Side-chain changes in an antibody Fv designed against the exodeoxyribonuclease 7 small subunit

The target was the small subunit of bacterial exodeoxyribonuclease 7. The modelled site covered two helices and the loop between them.

Target sequence: MDQTIKDFEAAIAELESIVKKLEEGDLPLETSLQLYERGVQLSRFCHTRLEEAERRIEILNERGELKPPPATFGEDEDNT

Starting Fv: VH: EVTLKESGPALVKPTQTLTLTCTFSGFSLSDIGESVGWIRQPPGKALEWLANIDSGDEKYYNPSLKNRLTISKDTSKNQVVLTMTNMDPVDTATYYCARFQLKGKFVWGQGTMVTVSS VL: DIQMTQSPSSLSASVGDRVTITCLASEDIVFFLAWYQQKPGKAPKLLIYATSTLQSGVPSRFSGSGSGTDYTLTISSLQPEDFATYYCQQYLKYPWTFGGGTKVEIK

Computed backbone of the complex, before any changes:
């Protein structure tokens, strides 16, 4: 199961929906505040997941590969 | 615990004005994020939202009924009042008041049946 | 105004069955969707809010899912006490609107 990727994509989609509804400007104050609060929570979640992904890429690079390539994190990132 | 109770007449004649009072406890409508609303349900039919009033005294009405509805609050008495003018037999329903705190505190009163007939 | 189309309008099922009730919104309601259970002569009882958050005291056989315009209430193993009418409600925009209801009968 691809829980991490699925959660990130869902979070981005929800954040986009929130932004669209807030931009429409026809919501009551309490609803707008709840959307804003949720948007902040989602933004923090997405940021954390990106930092985790960056660290995983750094770990793979540090395993002794002078490398370049795909999301499979091959032993040699340098060839791409 | 949180409770809400509706009070008002059980029988109203056509063209009369209905006044319903919601008396609640366990929360204050002066607290940010709190709101109280009214919903009705004709016998055997679906629920219909009527009006909300929030802690900032903003009032929201169902557009199909807005010329007939007035909502107000008395925060010191923990009461919300709904007035509905020009009652008609089609307005016969159970009327509920409910707390709507949007982080999941949706609590309904037991409802009061209002019959509109001659 | 956001229209809520709920289906089916009624269903019959046996104890232990998996029951699914669907609510379609006429526009994106951004997870602002609640599910209620109502038994005859009683006020509606909140089961789920925010699409999938189970209200305290509600049995875990109830679950909610969905996004955008499509939302679902699921009862994983129907019990005799689940005989009731179920309503969805969007609470994103005023006027708040309810689905037409789904009457669940136990056979």
């Amino acid at each position: 199961m691809d829980q991490t990727i699925k959660d990130f994509e869902a979070a981005i989609a929800e954040l986009e929906s929130i932004v669209k509804k807030l931009e429409e400007g026809d919501l009551p104050l309490e609803t707008s505040l709840q959307l804003y609060e949720r948007g902040v929570q989602l933004s923090r979640f997405c940021h954390t997941r990106l930092e985790e992904a960056e660290r995983r890429i750094e770990i793979l690079n540090e395993r002794g590969e002078l490398k370049p390539p795909p999301a499979t994190f091959g032993e040699d990132e340098d060839n791409t | 615990e949180v409770t809400l109770k509706e009070s008002g007449p059980a029988l109203v004649k056509p063209t009369q004005t209905l006044t319903l009072t919601c008396t609640f406890s366990g929360f204050s409508l002066s607290d940010i994020g709190e709101s109280v609303g009214w919903i009705r349900q004709p016998p055997g039919k679906a629920l219909e939202w009527l009006a909300n009033i929030d802690s900032g005294d903003e009032k929201y009405y169902n557009p199909s009924l807005k010329n007939r509805l007035t909502i107000s609050k008395d925060t010191s008495k923990n009461q919300v009042v709904l007035t509905m003018t020009n009652m008609d037999p089609v307005d016969t329903a159970t009327y509920y008041c409910a707390r709507f705190q949007l982080k999941g505190k949706f609590v309904w009163g037991q409802g009061t049946m209002v019959t509109v007939s001659s | 105004d956001i229209q809520m189309t709920q289906s089916p309008s009624s269903l019959s099922a046996s104890v232990g069955d998996r029951v699914t009730i669907t609510c379609l919104a006429s526009e994106d309601i951004v997870f602002f969707l609640a599910w209620y259970q109502q038994k005859p002569g009683k006020a509606p009882k909140l089961l789920i809010y925010a699409t999938s958050t189970l209200q305290s005291g509600v049995p875990s056989r109830f679950s909610g899912s969905g996004s955008g315009t499509d939302y679902t209430l699921t009862i994983s193993s129907l019990q005799p006490e689940d005989f009731a009418t179920y309503y969805c409600q969007q609470y994103l925009k005023y006027p708040w609107t309810f689905g037409g209801g789904t009457k669940v009968e136990i056979k």

Binder residues carry the prefix H: (heavy chain) or L: (light chain), target residues carry none, and numbering is sequential along each chain. All structures and outcomes described here were computed, not measured. Each round altered the template, meaning the best design up to that point.

In round 1, according to the structural model, H:L102Y with L:L92Y decreased binding. In the template, H:Leu102 in CDR-H3 made a backbone hydrogen bond to Gln34, and L:Leu92 in CDR-L3 lay against Lys21. The variant could not be placed reliably, so contacts offered no explanation. The starting design remained the template.

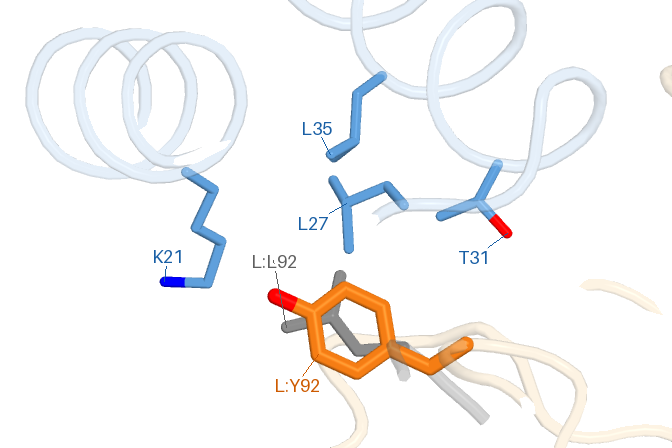
L:L92Y near Lys21, Leu27, Thr31 and Leu35, with the old side chain gray, the new one orange and target residues blue. Throughout, dashed lines are the polar contacts of just the one model drawn; only those that persist from model to model count as bonds in the text.

Round 2 evaluated H:G33Y with L:F32Y, and the result was a predicted tighter binder. H:Gly33 in CDR-H1 had only grazed Glu30, whereas tyrosine lay against Glu30 and Gln34, with a backbone hydrogen bond to Glu30 and another hydrogen bond to Glu37. In CDR-L1, L:Tyr32 kept the phenylalanine's contacts with Thr31, Gln34 and Leu35 and added a hydrogen bond to Gln34. A ring bearing a hydroxyl plausibly suited this partly polar helix. Both changes entered the template.

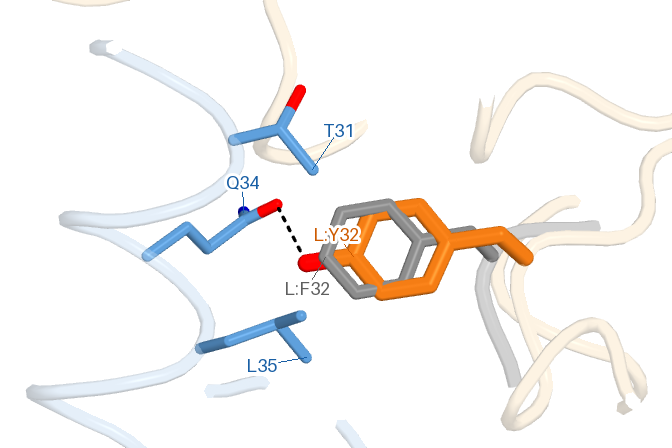
L:F32Y beside Thr31, Gln34 and Leu35.

For H:G56N with H:Y60W in round 3, the predicted binding outlook was positive. Within CDR-H2, H:Asn56 turned a marginal contact with Glu30 into a hydrogen bond, and H:Trp60 rested on Pro28 as tyrosine had. Either the new bond or the broader ring may have helped, and both changes were carried forward.

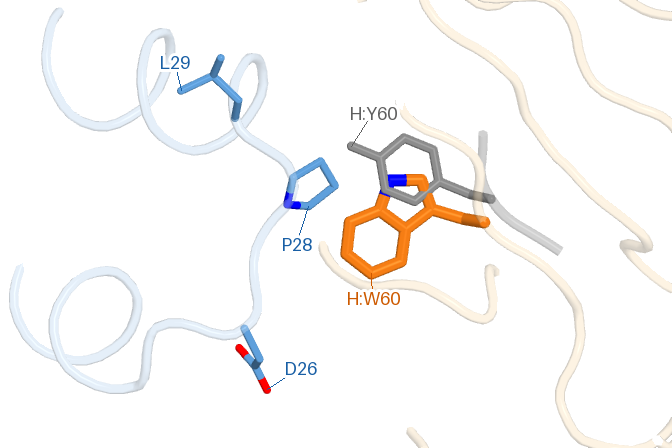
H:Y60W beside Asp26, Pro28 and Leu29.

In round 4, the reversions H:Y33G and H:N56G appeared detrimental to predicted binding. The glycines gave up the hydrogen bonds to Glu30 and Glu37 and the packing against Gln34, which suggested that this group of contacts was useful. The template was retained.

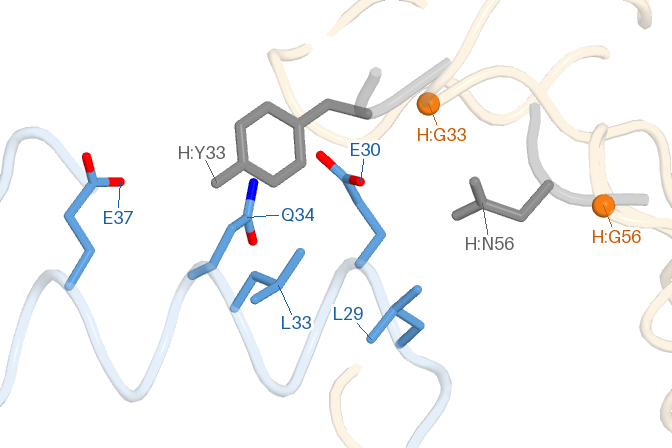
H:Y33G and H:N56G with Leu29, Glu30, Leu33, Gln34 and Glu37.

In round 5, the model indicated that H:Y33W with L:Y94M greatly decreased binding. H:Trp33 lay against Leu29, Glu30 and Leu33 but made none of the tyrosine's hydrogen bonds. In CDR-L3, L:Met94 scarcely reached Pro28, against which L:Tyr94 had packed. Greater ring size apparently did not offset these losses, and neither change was kept.

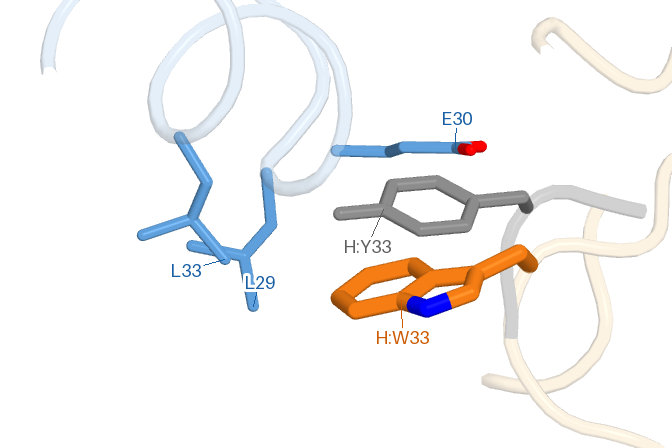
H:Y33W near Leu29, Glu30 and Leu33, with the old binder laid onto the new pose.

Round 6 tested H:K103S with L:K93H and gave a much looser binder in the prediction. H:Lys103 had only skirted Gln34 and Glu37, but L:Lys93, although near the like-charged Lys21, had formed salt bridges with Glu24 and Asp26. A mostly neutral histidine would probably replace these poorly, though no dependable pose was available to check. The template stood.

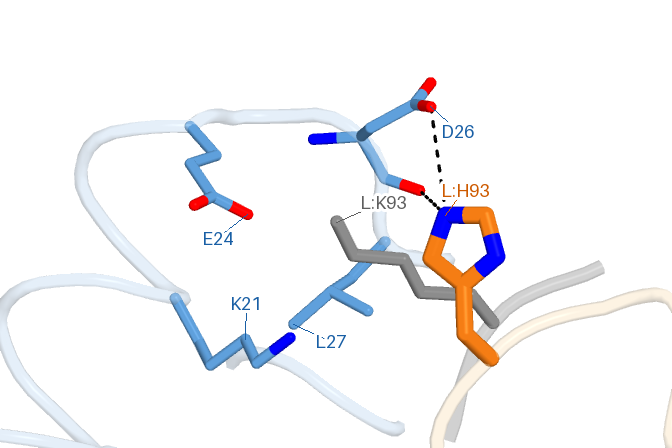
L:K93H with Lys21, Glu24, Asp26 and Leu27.

The computed binding outlook for H:D54N with L:T53S in round 7 was positive. H:Asp54 in CDR-H2 had held a negative charge close to Glu30, whereas the neutral asparagine packed against that residue and hydrogen-bonded to it. L:Ser53 in CDR-L2, like the threonine, hardly met Gln3. Relief of repulsion was the likelier explanation, although the changes were not tested apart. Nearby, H:Ile32 and H:Tyr33 gained contact with Leu33, H:Tyr33 and H:Ser55 lost hydrogen bonds to Glu30, and H:Glu58 came close to Glu30. Both changes joined the template.

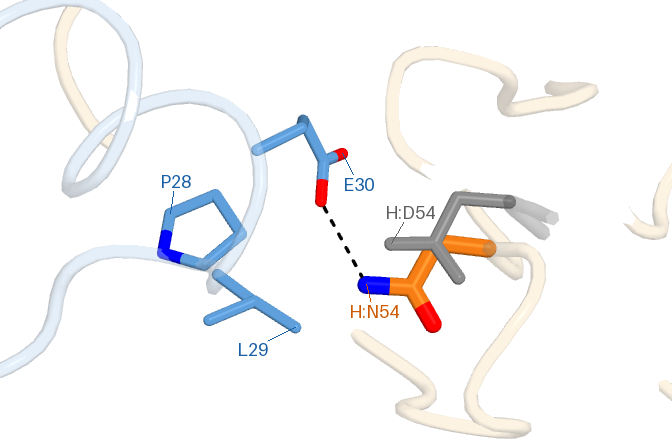
H:D54N beside Pro28, Leu29 and Glu30.

In round 8, H:W60Y with L:Y32F appeared highly detrimental to modelled binding. H:Trp60 by now spanned Asp26, Leu27 and Pro28, while tyrosine covered only Pro28. L:Phe32 lacked both the hydrogen bond to Gln34 and a contact that L:Tyr32 made with Met1. Aromatic character alone thus seemed insufficient at one or both positions, and the pair was discarded.

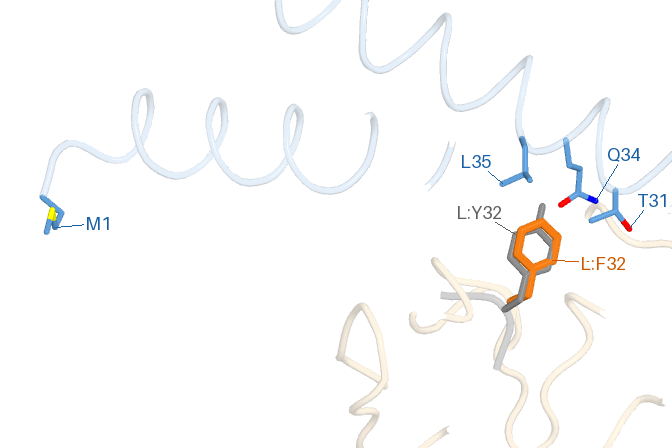
L:Y32F with Met1, Thr31, Gln34 and Leu35.

According to the model, H:Y33K with H:E58P in round 9 sharply decreased binding. Neither new residue held a stable target contact. The tyrosine's packing and bond to Glu37 disappeared, as did the hydrogen bond from H:Glu58 to the Leu29 backbone. A positive charge near two glutamates did not appear to replace the ring, and the template was unchanged.

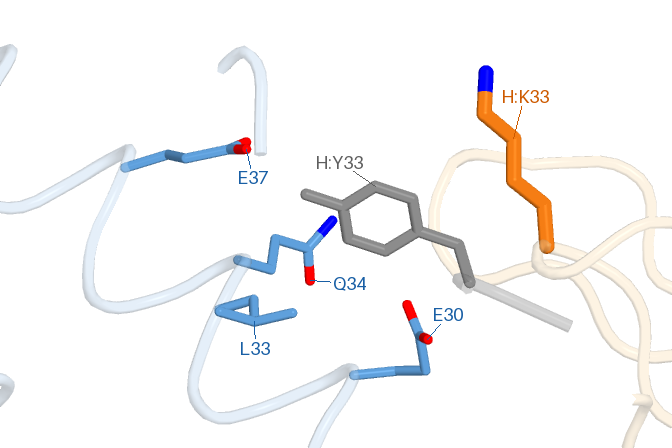
H:Y33K with Glu30, Leu33, Gln34 and Glu37.

Round 10 evaluated H:I32D with H:K103A, and the variant was predicted to bind far more loosely. H:Ile32 in CDR-H1 had nestled against Leu29 and Leu33, but aspartate made no lasting contact, presumably because a charge suited those leucines poorly. H:Ala103 remained peripheral, like the lysine. Neither change was adopted.

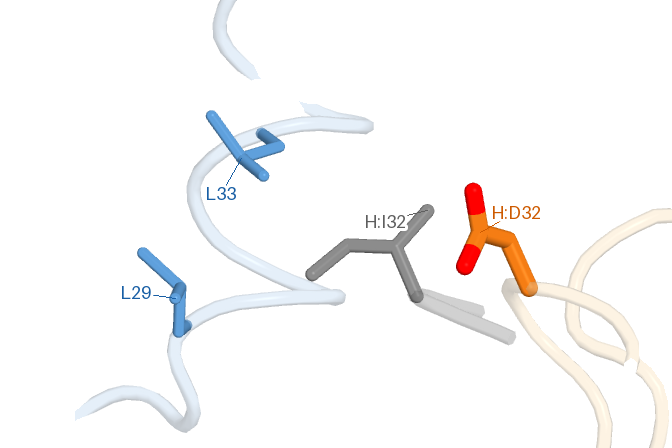
H:I32D beside Leu29 and Leu33.

For H:W60R with L:Y32L in round 11, the predicted binding outlook was negative. Arginine retained only Pro28 of the tryptophan's three loop partners, and leucine retained only Gln34, without the hydrogen bond. Both seemed to cover less of the target than the rings had, and the template was kept.

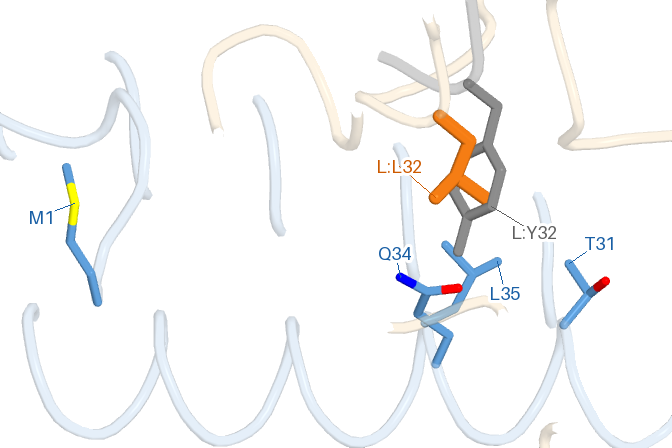
L:Y32L with Met1, Thr31, Gln34 and Leu35.

In round 12, L:Y32T with L:A50Q appeared strongly detrimental to predicted binding. The short threonine maintained none of the tyrosine's contacts. L:Ala50 in CDR-L2 had lain against Met1 and made a backbone hydrogen bond to Gln3, whereas glutamine merely brushed Gln34. The light chain probably lost support at both the helix and the N-terminus, and the changes were dropped.

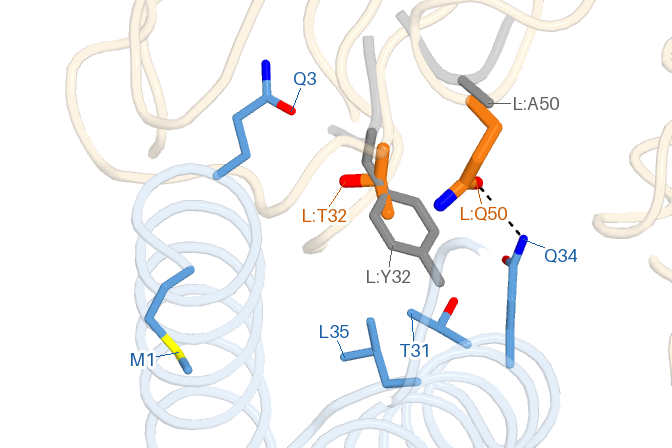
L:Y32T and L:A50Q with Met1, Gln3, Thr31, Gln34 and Leu35.

In round 13, H:N56P with L:V30Y greatly decreased binding in the model. H:Asn56 now made only a glancing contact with Leu29, while L:Val30 in CDR-L1 sat against Ser17 and Lys21. Proline might have distorted its loop or tyrosine crowded the helix, but the uncertain pose left the cause open. The template stayed in place.

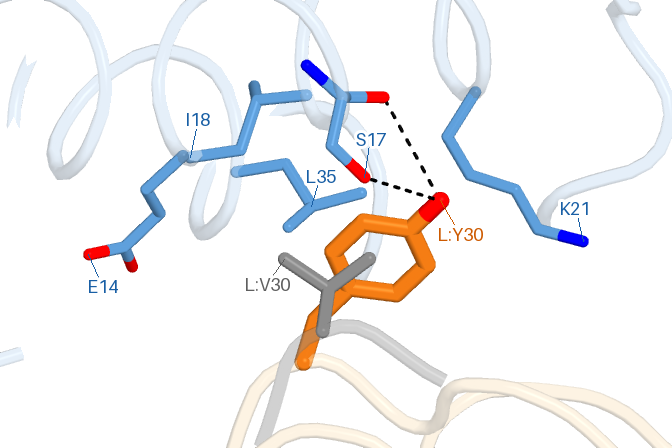
L:V30Y with Glu14, Ser17, Ile18, Lys21 and Leu35.

Round 14 examined H:Y33G with L:K93Y, giving a binder expected to be much looser. The changes removed the ring that lay along Glu30, Leu33 and Gln34 and the charge that paired with Glu24. Either loss could have mattered, but the variant had no reliable placement to confirm this and was set aside.

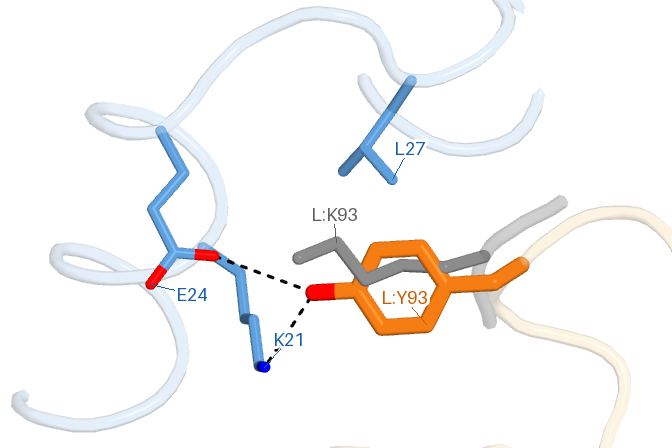
L:K93Y beside Lys21, Glu24 and Leu27.

The computed binding outlook for H:W60L with L:S52Q in round 15 was strongly negative. Leucine only grazed Pro28, abandoning the tryptophan's broad contact with the loop. In CDR-L2, L:Gln52 touched Gln3 but lacked the serine's hydrogen bond to it. Hydrophobicity alone seemed a poor substitute for the large ring, and neither change was retained.

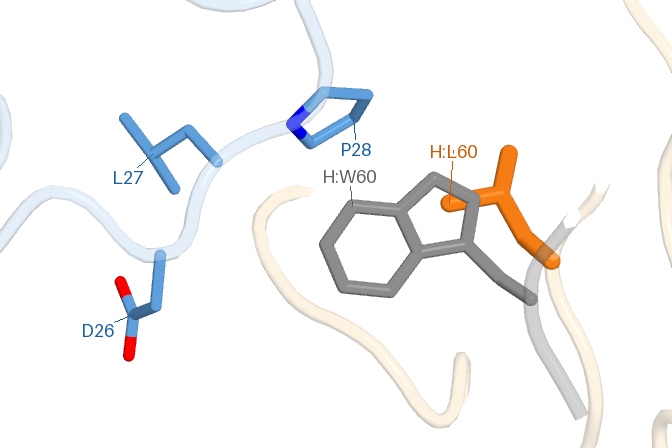
H:W60L beside Asp26, Leu27 and Pro28.

In round 16, H:Y33H with L:Y94M appeared very detrimental to modelled binding. Histidine contacted and hydrogen-bonded to Glu30 but missed Leu33, Gln34 and Glu37, and methionine again made little contact with Pro28. Because round 5 also included L:Y94M, that change could have contributed to both results. The template was unchanged.

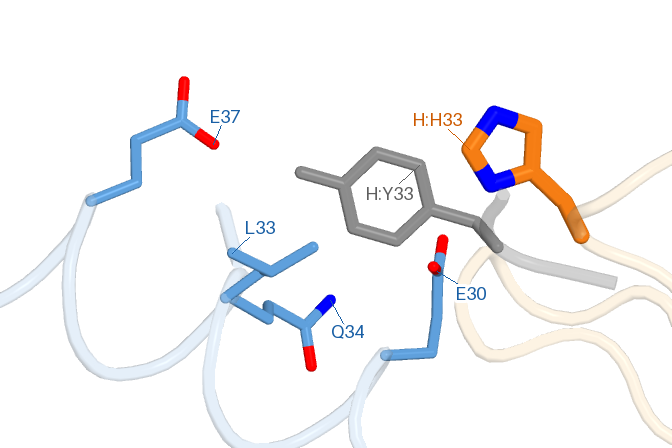
H:Y33H with Glu30, Leu33, Gln34 and Glu37.

According to the model, H:E58S with L:Y32N in round 17 greatly decreased binding. Serine removed a negative charge near Glu30 but also the bond to the Leu29 backbone. Asparagine kept only faint contacts with Met1, Gln34 and Leu35. Any electrostatic relief was apparently outweighed, and the pair was not kept.

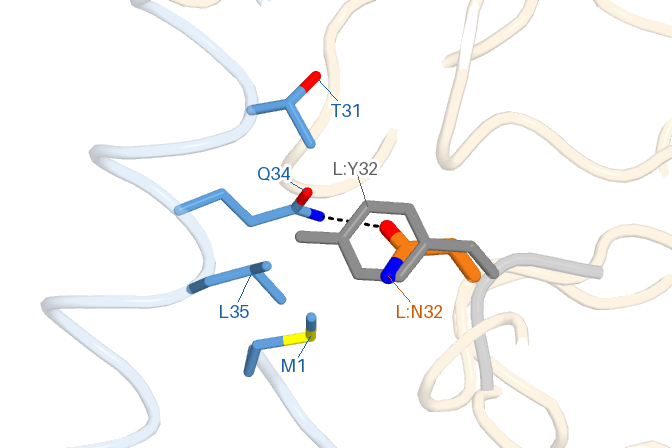
L:Y32N with Met1, Thr31, Gln34 and Leu35.

Round 18 evaluated H:Y33S with L:Y32P, and the predicted binder was far looser than the template. Serine had no persistent contact and proline scarcely met Gln34, so the packing and hydrogen bonds of both tyrosines were gone. L:Phe31 gained contacts with Gln34, Leu35 and Arg38, seemingly too little to compensate. Both changes were discarded.

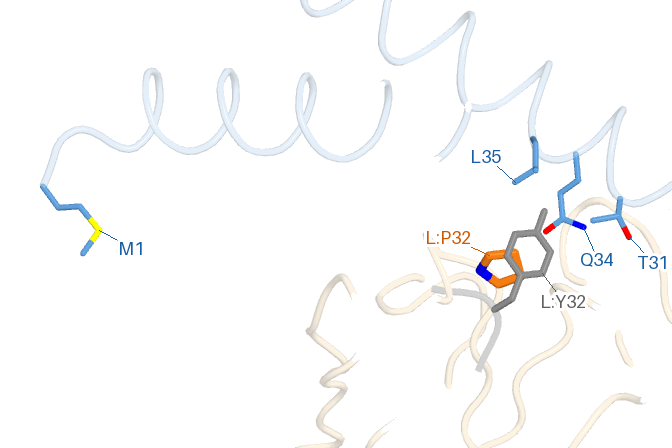
L:Y32P with Met1, Thr31, Gln34 and Leu35.

The best design overall was the template from round 7, carrying H:G33Y, H:D54N, H:G56N, H:Y60W, L:F32Y and L:T53S. It was predicted to bind far better than the starting Fv, with moderate confidence in the modelled interface.

Final Fv: VH: EVTLKESGPALVKPTQTLTLTCTFSGFSLSDIYESVGWIRQPPGKALEWLANINSNDEKWYNPSLKNRLTISKDTSKNQVVLTMTNMDPVDTATYYCARFQLKGKFVWGQGTMVTVSS VL: DIQMTQSPSSLSASVGDRVTITCLASEDIVFYLAWYQQKPGKAPKLLIYATSSLQSGVPSRFSGSGSGTDYTLTISSLQPEDFATYYCQQYLKYPWTFGGGTKVEIK

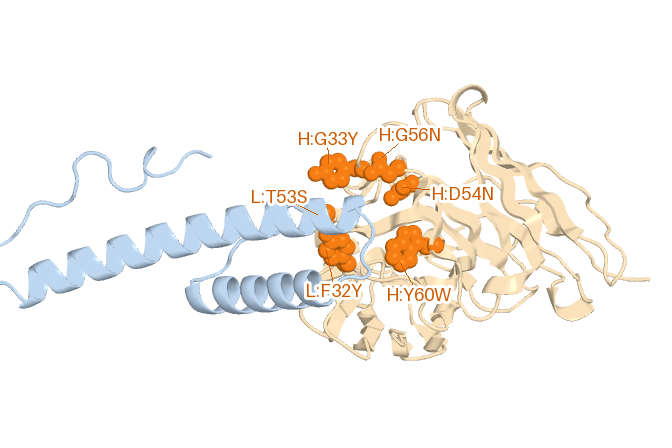
The whole final complex, with the target pale blue, the binder pale orange and side chains that differ from the start as orange spheres.

Since changes always came in pairs, preferences at single positions remained inferences. The predictions favored an interface carried by three aromatic residues: H:Tyr33 and L:Tyr32, which packed along one helix and hydrogen-bonded to Glu37 and Gln34 respectively, and H:Trp60, which covered the loop from Asp26 to Pro28. Around these they favored a neutral amide, H:Asn54, beside Glu30, a hydrophobic H:Ile32 against Leu29 and Leu33, a positive L:Lys93 near Glu24, and the ring of L:Tyr94 on Pro28. They also supported keeping H:Glu58 at the Leu29 backbone and the small L:Ala50 and L:Ser52 by the target's N-terminus. They disfavored aspartate in place of H:Ile32 or H:Asn54, and every pair that introduced proline, put tyrosine in place of L:Val30, L:Leu92 or H:Leu102, or replaced one of the three central aromatics, even with another ring.